Designing a minibinder against a maltogenic amylase-like C-terminal domain

A phenylalanine sits on a loop of the target, with tyrosines for company, and offers its ring to any greasy side chain within reach. The target is a maltogenic amylase-like C-terminal domain-containing protein from Bacillales, possibly just one domain of it, and the binder is a 71-residue minibinder with three helices. All structures and binding effects here are computed estimates, and none has been tested by experiment.

Target sequence: MFYYYKKLIELRKQNEIIVYGTYELILEDDEEIYAFTRTLGEDKVLVICNFTNNSPTFNLPKDIDFTSTELLISNYETKQNEDISKIVLKPYEARVYRLKK

Starting binder: DEPVERIYEALSIFYIMLSGGSGSPPSRDDAEVLVRRFRNLVSSVSSDSSSALREFLREMEELDRKEEELE

A model of the two together, with the target as the first chain:
Amino acid sequence: MFYYYKKLIELRKQNEIIVYGTYELILEDDEEIYAFTRTLGEDKVLVICNFTNNSPTFNLPKDIDFTSTELLISNYETKQNEDISKIVLKPYEARVYRLKK
Amino acid sequence: DEPVERIYEALSIFYIMLSGGSGSPPSRDDAEVLVRRFRNLVSSVSSDSSSALREFLREMEELDRKEEELE
């Protein structure tokens, strides 16, 4: 727990968007997936969390524009180049993507 | 009995990404939703697995209370 949390603090220090980015909640009506973005200039960070023991499907809102994605962190082994428009999440899976416009 | 380690990791990721710096924080209504969902999650996990999750929930509730006092 402490070791993992320390690594997350280091990630935050290395990424200004996690410190200064503007917060926006998405999918606010979804009861299984909690997702939000942080935006700083042309960069966006997308956070996706499944807080259930189910496998819900995340559908990316169409109004989020990007040309490339980078997986910053996941609590599962996740492929870097996976398409993020539709993701079937594992139980309690969390992913953080950087989206470049 | 559940994947407690996955739950820890997910909560840690979520909390760190939400609580960053001087950026625009979530609305008070959104923060209340987050706290309630975390509390329900902790309550649904077995008692042996839940002690450190309860400590994490306490830290989140303390943060929410401080924001309320600043009104």

That phenylalanine is the target's Phe51, which meets the binder's first and second helices. Each round edits the parent sequence, meaning the best binder so far. Edited residues always belong to the binder, and the residues they contact belong to the target.

Round 1. Q: In a binder loop, Gly21 grazes target Val19 and Pro26 rests on Tyr23. Does Gly21Ile/Pro26Met do anything to predicted binding at all? A: Not really, it's neutral, and the parent sequence stays. Ile21 picks up target Tyr23 while Met26 finds no steady partner, so one contact may simply replace another.

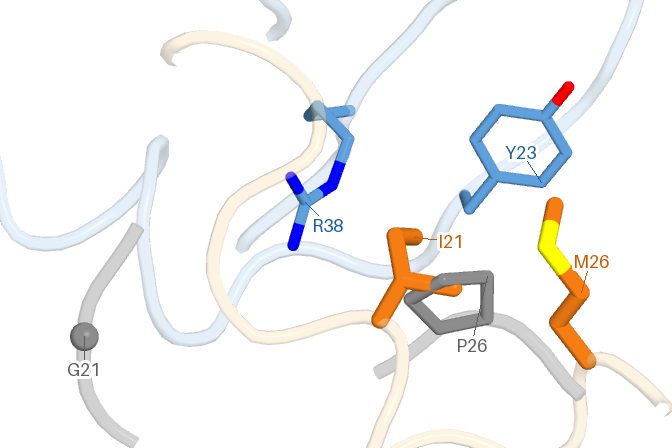
Gly21Ile/Pro26Met near target Tyr23 and Arg38, with the old binder overlaid on the new pose, old side chains in gray, new ones in orange and target residues in blue. Here and below, any dashes link polar atoms that lie close in one sampled model; the text follows the consensus of the predictions, so the two can differ.

Round 2. Q: Ile16, on the first helix, lies against target Tyr5, Leu8 and Arg12. Is predicted binding lost with Ile16Val? A: No, it's preserved, though without a gain the edit is set aside. Valine reaches the same partners, suggesting that isoleucine's extra carbon is dispensable.

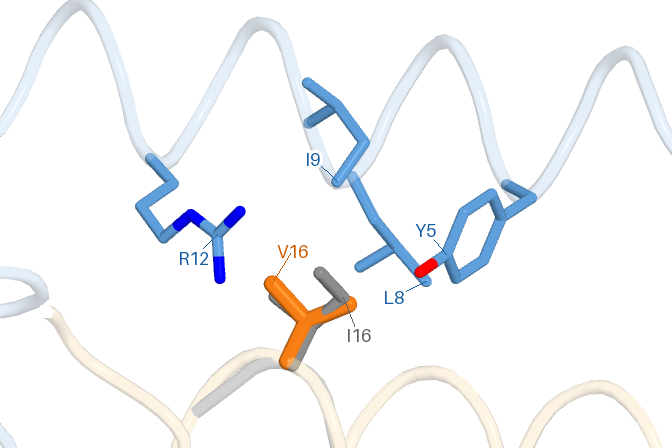
Ile16Val beside target Tyr5, Leu8, Ile9 and Arg12.

Round 3. Q: On the first helix, Ile13 contacts target Tyr4, Leu8, Ile73 and Ala94, while Met17 contacts Ile18, Phe36, Val47 and Val96 and makes a backbone hydrogen bond to Arg38. Could you tell me whether Ile13Phe/Met17Leu improves affinity? A: No, predicted affinity is steady, and the parent sequence stands. Phe13 touches target Leu8, Ala94 and Val96, and Leu17 keeps only Val47. The thinner packing does not explain the tie.

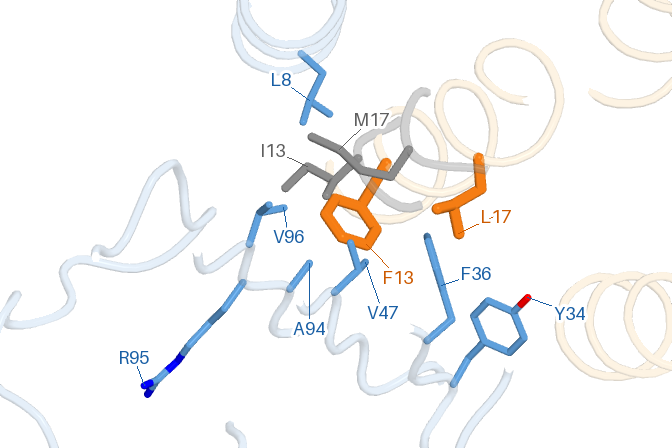
Ile13Phe/Met17Leu among target Leu8, Phe36, Val47, Ala94 and Val96.

Round 4. Q: Arg37, on the second helix, hydrogen-bonds to the backbone of target Asp30 and leans on Tyr34. How would binding shift if the binder took on Arg37His? A: It is predicted to strengthen, and the edit is carried forward. His37 keeps that bond, adds one to the backbone of target Ile33, and nestles against Glu31 through Tyr34. A compact polar ring probably fits this loop-to-strand junction more closely than a long, flexible chain.

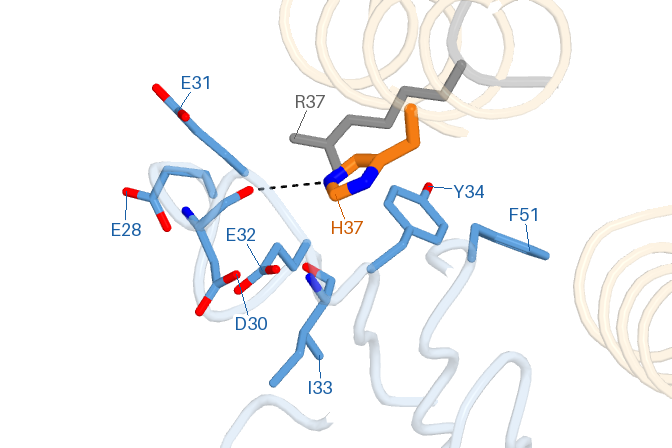
Arg37His beside target Asp30, Glu31, Glu32, Ile33 and Tyr34.

Round 5. Q: Binder Met17 occupies the greasy patch of target Ile18, Phe36, Val47 and Val96. How does Met17His change affinity? A: The prediction leaves it unchanged, so methionine stays. Histidine keeps all these partners and the backbone bond to target Arg38, so the patch appears to tolerate some polarity.

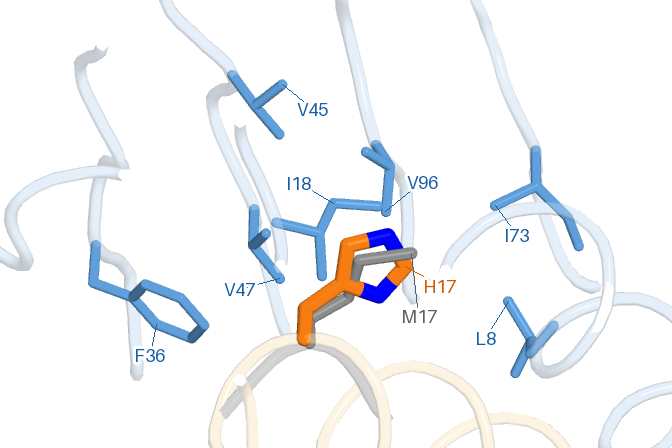
Met17His among target Ile18, Phe36, Val47 and Val96.

Round 6. Q: Phe14, on the first helix, touches target Tyr34, Cys49 and Phe51. Could you help me understand the effect of Phe14Tyr on recognition? A: Modelled recognition looks essentially the same, and the edit is dropped. Tyr14 retains only target Phe51, hinting that the ring's other contacts contribute little.

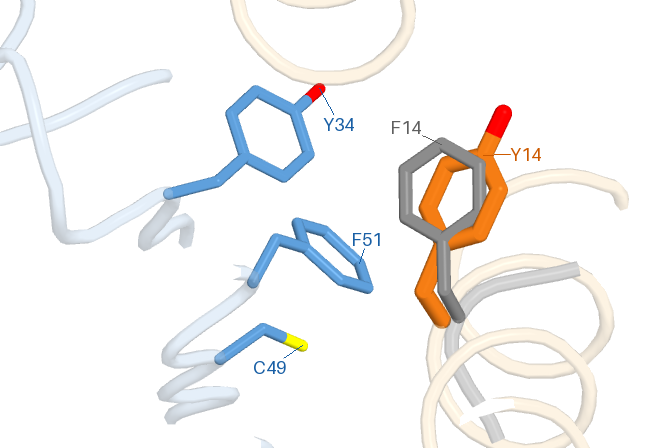
Phe14Tyr beside target Tyr34, Cys49 and Phe51.

Round 7. Q: Leu18, on the first helix, touches target Tyr23 and Phe36. On the second, Leu34 meets Tyr34 and Asn40 brushes Glu31. Does Leu18Ala/Leu34Phe/Asn40Arg do anything to binding? A: Yes, it strengthens predicted binding, and all three edits are kept. Ala18 gives up target Tyr23 but retains Phe36 and a backbone bond to Arg38. Phe34 spans target Tyr34 and Phe51, and Arg40 hydrogen-bonds to the backbone of Glu31. Aromatic packing and a positive charge by an acidic loop could both help, but their shares cannot be separated.

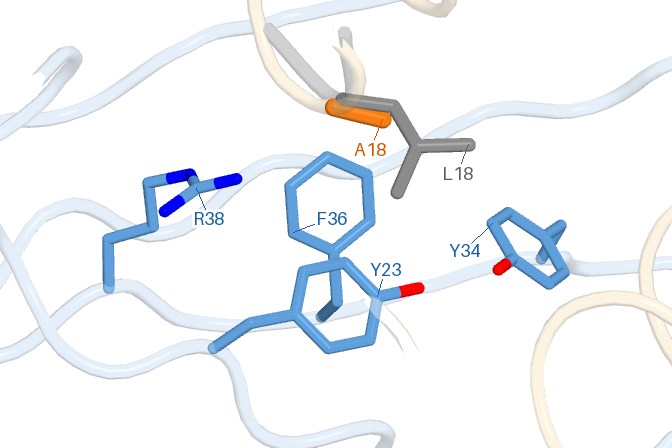
Leu18Ala near target Tyr23, Tyr34, Phe36 and Arg38.

Round 8. Q: On the first helix, Arg6 hydrogen-bonds with target Asn75 and rests on Tyr76, while Ser19 scarcely reaches Arg12. Is binding lost with Arg6Lys/Ser19Arg? A: No, it's preserved in the model, and the parent sequence remains. Lys6 repeats arginine's contacts and Arg19 only skims target Arg38, so the interface seems little altered.

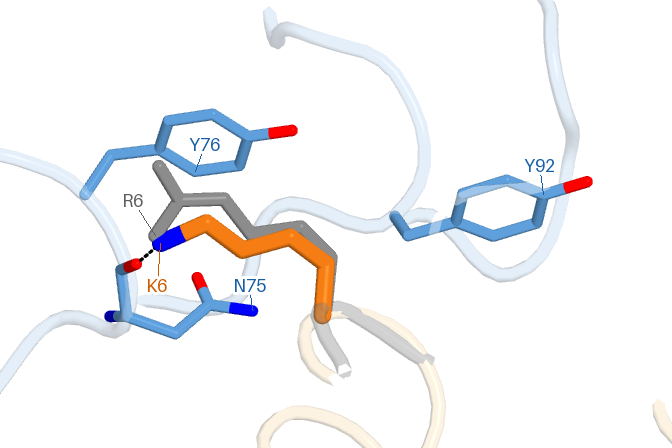
Arg6Lys beside target Asn75, Tyr76 and Tyr92.

Round 9. Q: Leu63, on the third helix, sits against target Phe2 and Tyr5. I'd be obliged if you could tell me whether Leu63Tyr improves affinity. A: Yes, predicted affinity improves, and the edit joins the parent sequence. Tyr63 trades target Tyr5 for Lys6 and Ile9 while keeping Phe2, and binder Ser12 and Tyr15 now touch Tyr5. The broad ring probably covers more of this target helix.

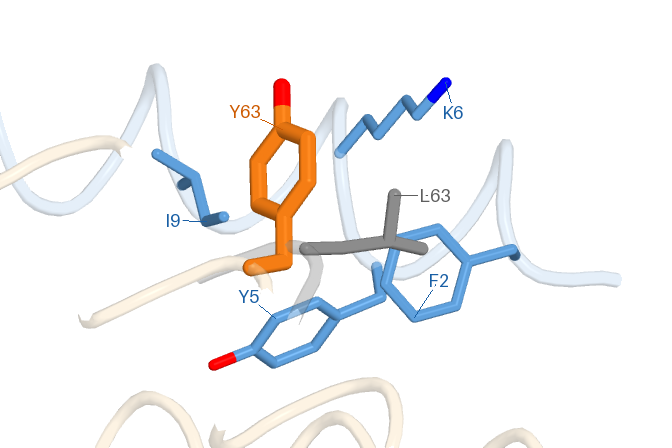
Leu63Tyr against target Phe2, Tyr5, Lys6 and Ile9.

Round 10. Q: Ser22, in the binder loop, has no lasting target contact. How would binding shift with Ser22Arg? A: It is expected to weaken, so serine stays. Arg22 touches target Tyr20 and forms a backbone bond with Val19, but binder Ala18 and Ser19 lose their bonds to target Arg38 and Arg12. The large side chain may unsettle the neighboring helix end.

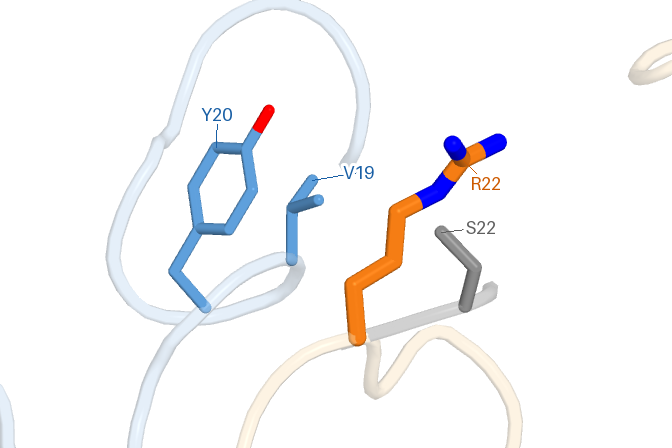
Ser22Arg near target Val19 and Tyr20.

Round 11. Q: Pro3, just ahead of the first helix, rests on target Tyr92. How does Pro3Glu change affinity? A: It lowers predicted affinity and is discarded. Glu3 still touches target Tyr92, though binder Ala18 loses its bond to Arg38. A rigid, nonpolar ring may suit the tyrosine better than a flexible acid.

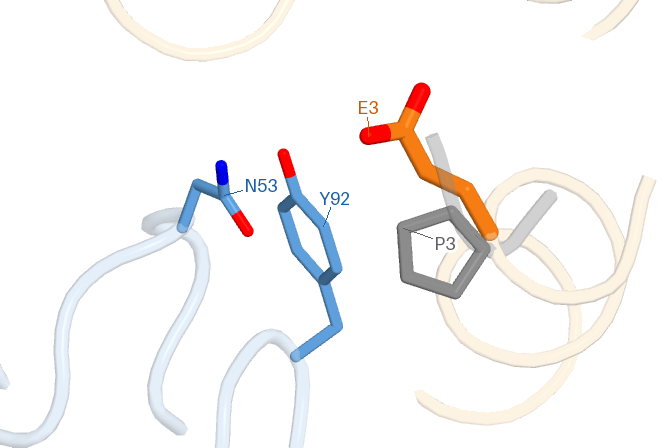
Pro3Glu near target Asn53 and Tyr92.

Round 12. Q: On the second helix, Asp30 touches target Tyr23 and Leu25 and has a backbone hydrogen bond with Tyr34, while Phe34 spans Tyr34 and Phe51. I wonder how Asp30Ile/Phe34Trp affects recognition. A: Predicted recognition suffers, and neither edit is kept. Both new residues hold the same packing partners, but the hydrogen bond goes, as do those from binder Ala18 and Ser24 to target Arg38. Lost polarity or added bulk could be responsible.

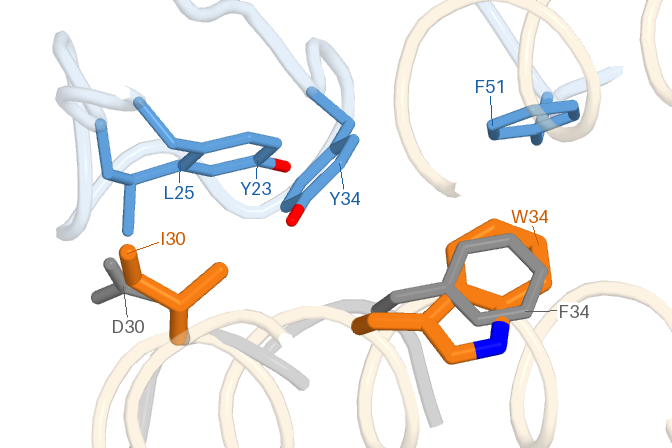
Asp30Ile/Phe34Trp beside target Tyr23, Leu25, Tyr34 and Phe51.

Round 13. Q: Binder Pro3 rests on target Tyr92, Ala10 of the first helix on Phe51, and Pro26 on Tyr23. Does Pro3Glu/Ala10Met/Pro26Glu do anything to binding? A: Yes, it weakens modelled binding, and the parent sequence is unchanged. Met10 reaches target Cys49, Phe51, Tyr92 and Ala94, Glu3 stays on Tyr92, and Glu26 lets go of Tyr23. Since Pro3Glu is unfavorable alone, the methionine need not be at fault.

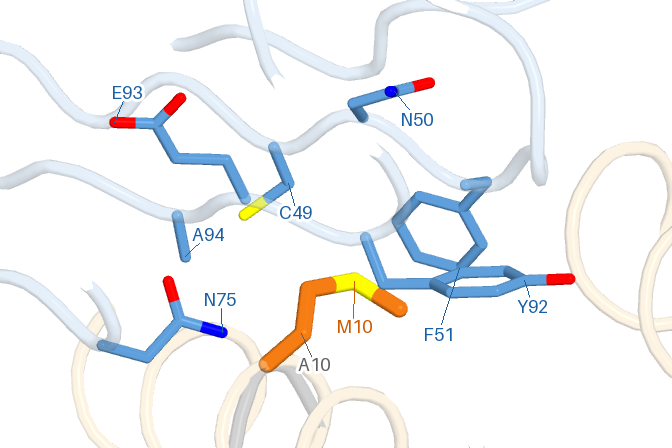
Ala10Met among target Cys49, Phe51, Tyr92 and Ala94.

Round 14. Q: Ile7, early in the first helix, lies on target Tyr92. Is binding lost with Ile7Asp? A: Yes, predicted binding declines sharply, and the edit is rejected. The model cannot place the binder reliably, so there are no new contacts to read. A short acid is plausibly costly against an aromatic ring, and it may also destabilize the helix.

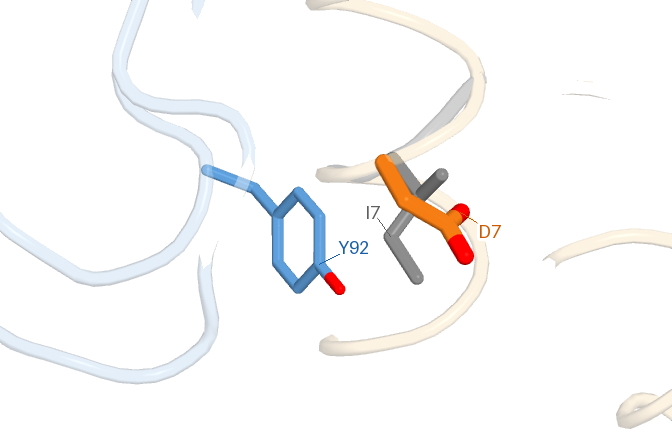
Ile7Asp with target Tyr92.

Round 15. Q: Binder Phe14 now contacts target Tyr34 and Phe51. Could you tell me whether Phe14Leu improves affinity? A: No, predicted affinity drops, so phenylalanine remains. Leu14 keeps both partners and adds target Cys49, but binder Ala10 and Leu11 come off Phe51 as His37 and Leu41 move onto it. The branched chain may disturb its neighbors' packing, though the contacts do not settle this.

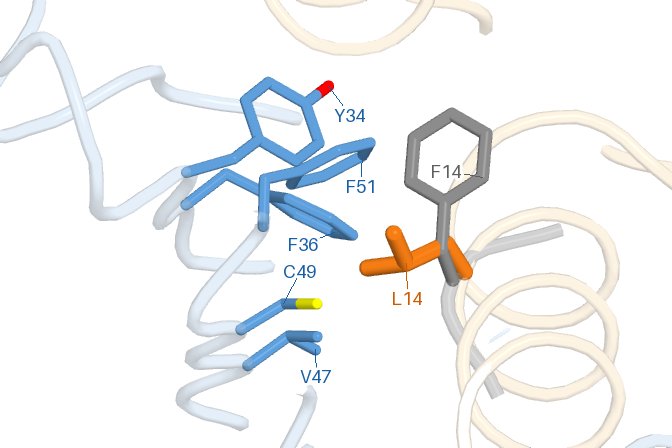
Phe14Leu among target Tyr34, Phe36, Cys49 and Phe51.

Round 16. Q: Binder Ser22 has no steady partner, while His37 bonds to the backbone of target Asp30 and lines Glu31 through Tyr34. How would binding shift with Ser22Arg/His37Arg? A: It is predicted to weaken, and both edits are dropped. Arg22 finds no partner, and Arg37 adds a bond to the backbone of target Glu31 but leaves Glu32 and Ile33. Either may contribute, since arginine fares worse at each position separately.

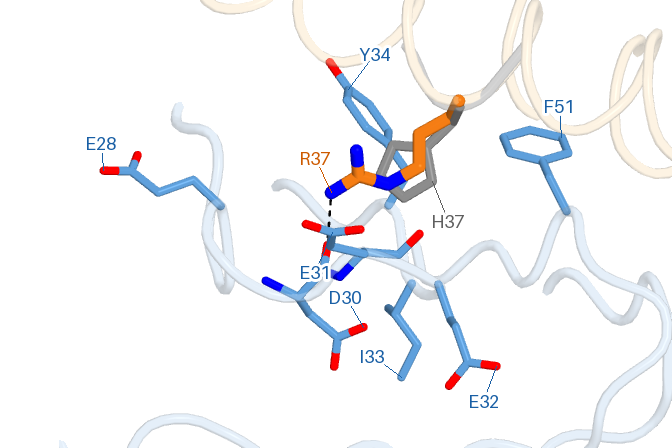
His37Arg beside target Asp30, Glu31, Glu32, Ile33 and Tyr34.

Round 17. Q: On the first helix, Tyr8 touches target Met1, Ala10 touches Phe51, and Ile16 touches Tyr5, Leu8, Ile9 and Arg12. On the third, Phe56 meets Phe2. How does Tyr8Lys/Ala10Met/Ile16Val/Phe56Tyr change affinity? A: It raises predicted affinity, and all four are carried forward. Lys8 keeps target Met1, Tyr56 touches Met1 and Phe2, and Val16 loses Tyr5 but gains a backbone bond to Arg12. Met10 again reaches target Cys49, Phe51, Tyr92 and Ala94. Filling that nonpolar space is a plausible benefit, but no round tests it alone.

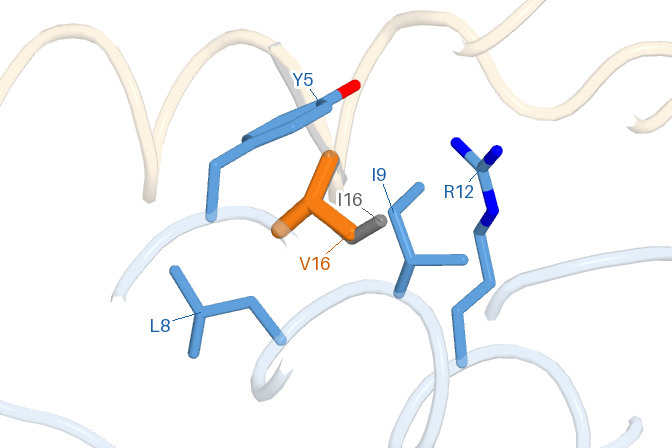
Ile16Val beside target Tyr5, Leu8, Ile9 and Arg12.

Round 18. Q: Binder Phe14 now lies on target Tyr34 and Phe36, while Gly23 in the loop grazes Val19 and Tyr20. Could you help me understand the effect of Phe14Ala/Gly23Val on recognition? A: Predicted recognition improves, and both edits are kept. Ala14 touches target Tyr34 and Phe51, and Val23 settles on Tyr20. With binder Met10 and Phe34 already covering Phe51, alanine may ease crowding in a way the bulkier leucine does not. The gain could equally come from valine.

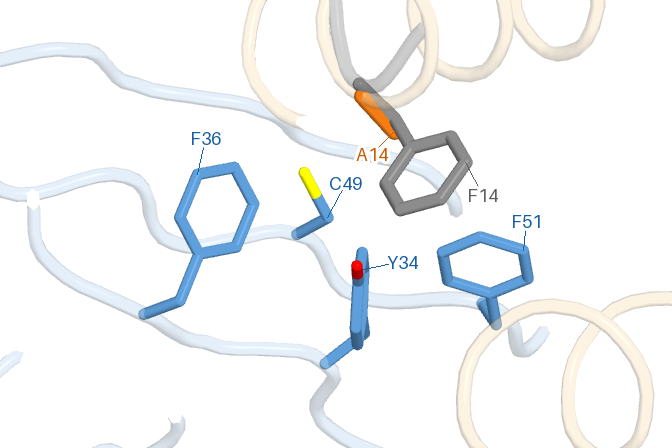
Phe14Ala among target Tyr34, Phe36, Cys49 and Phe51.

This last design is the best overall. It is predicted to bind far better than the starting binder, and its interface is modelled with confidence.

Final binder: DEPVERIKEMLSIAYVMASGGSVSPPSRDDAEVFVRHFRRLVSSVSSDSSSALREYLREMEEYDRKEEELE

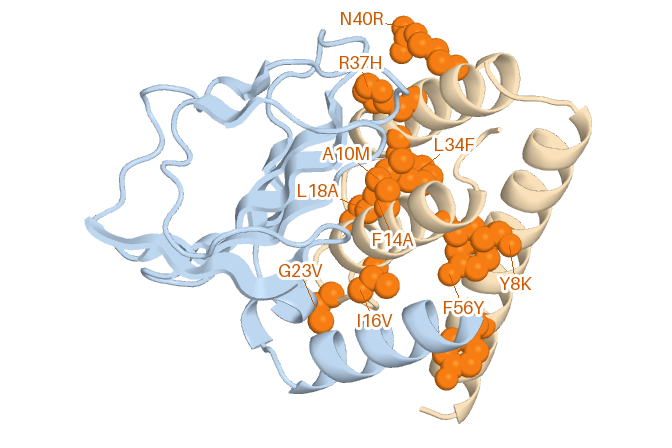
The final complex, with the target in pale blue, the binder in pale orange and side chains that differ from the start as orange spheres.

The predictions favor nonpolar cover for target Phe51 and Tyr92, supplied by binder Pro3, Ile7, Met10, Leu11, Phe34 and Leu41. Alanine suffices at binder positions 14 and 18 in this setting, though neither is tested alone. Binder Ile13 and Met17 cover the adjoining greasy surface and appear to accept some substitution, while position 16 takes isoleucine or valine.

Around that center, the models prefer histidine at binder position 37 against the target's acidic loop, and tyrosine at 63 along the helix bearing target Phe2. The best design also has a long positive side chain at binder position 6 by target Asn75, and backbone hydrogen bonds to target Arg38. The predictions argue against acids facing target Tyr92, above all at binder position 7, and against arginine at 22, leucine at 14, and isoleucine at 30 paired with tryptophan at 34.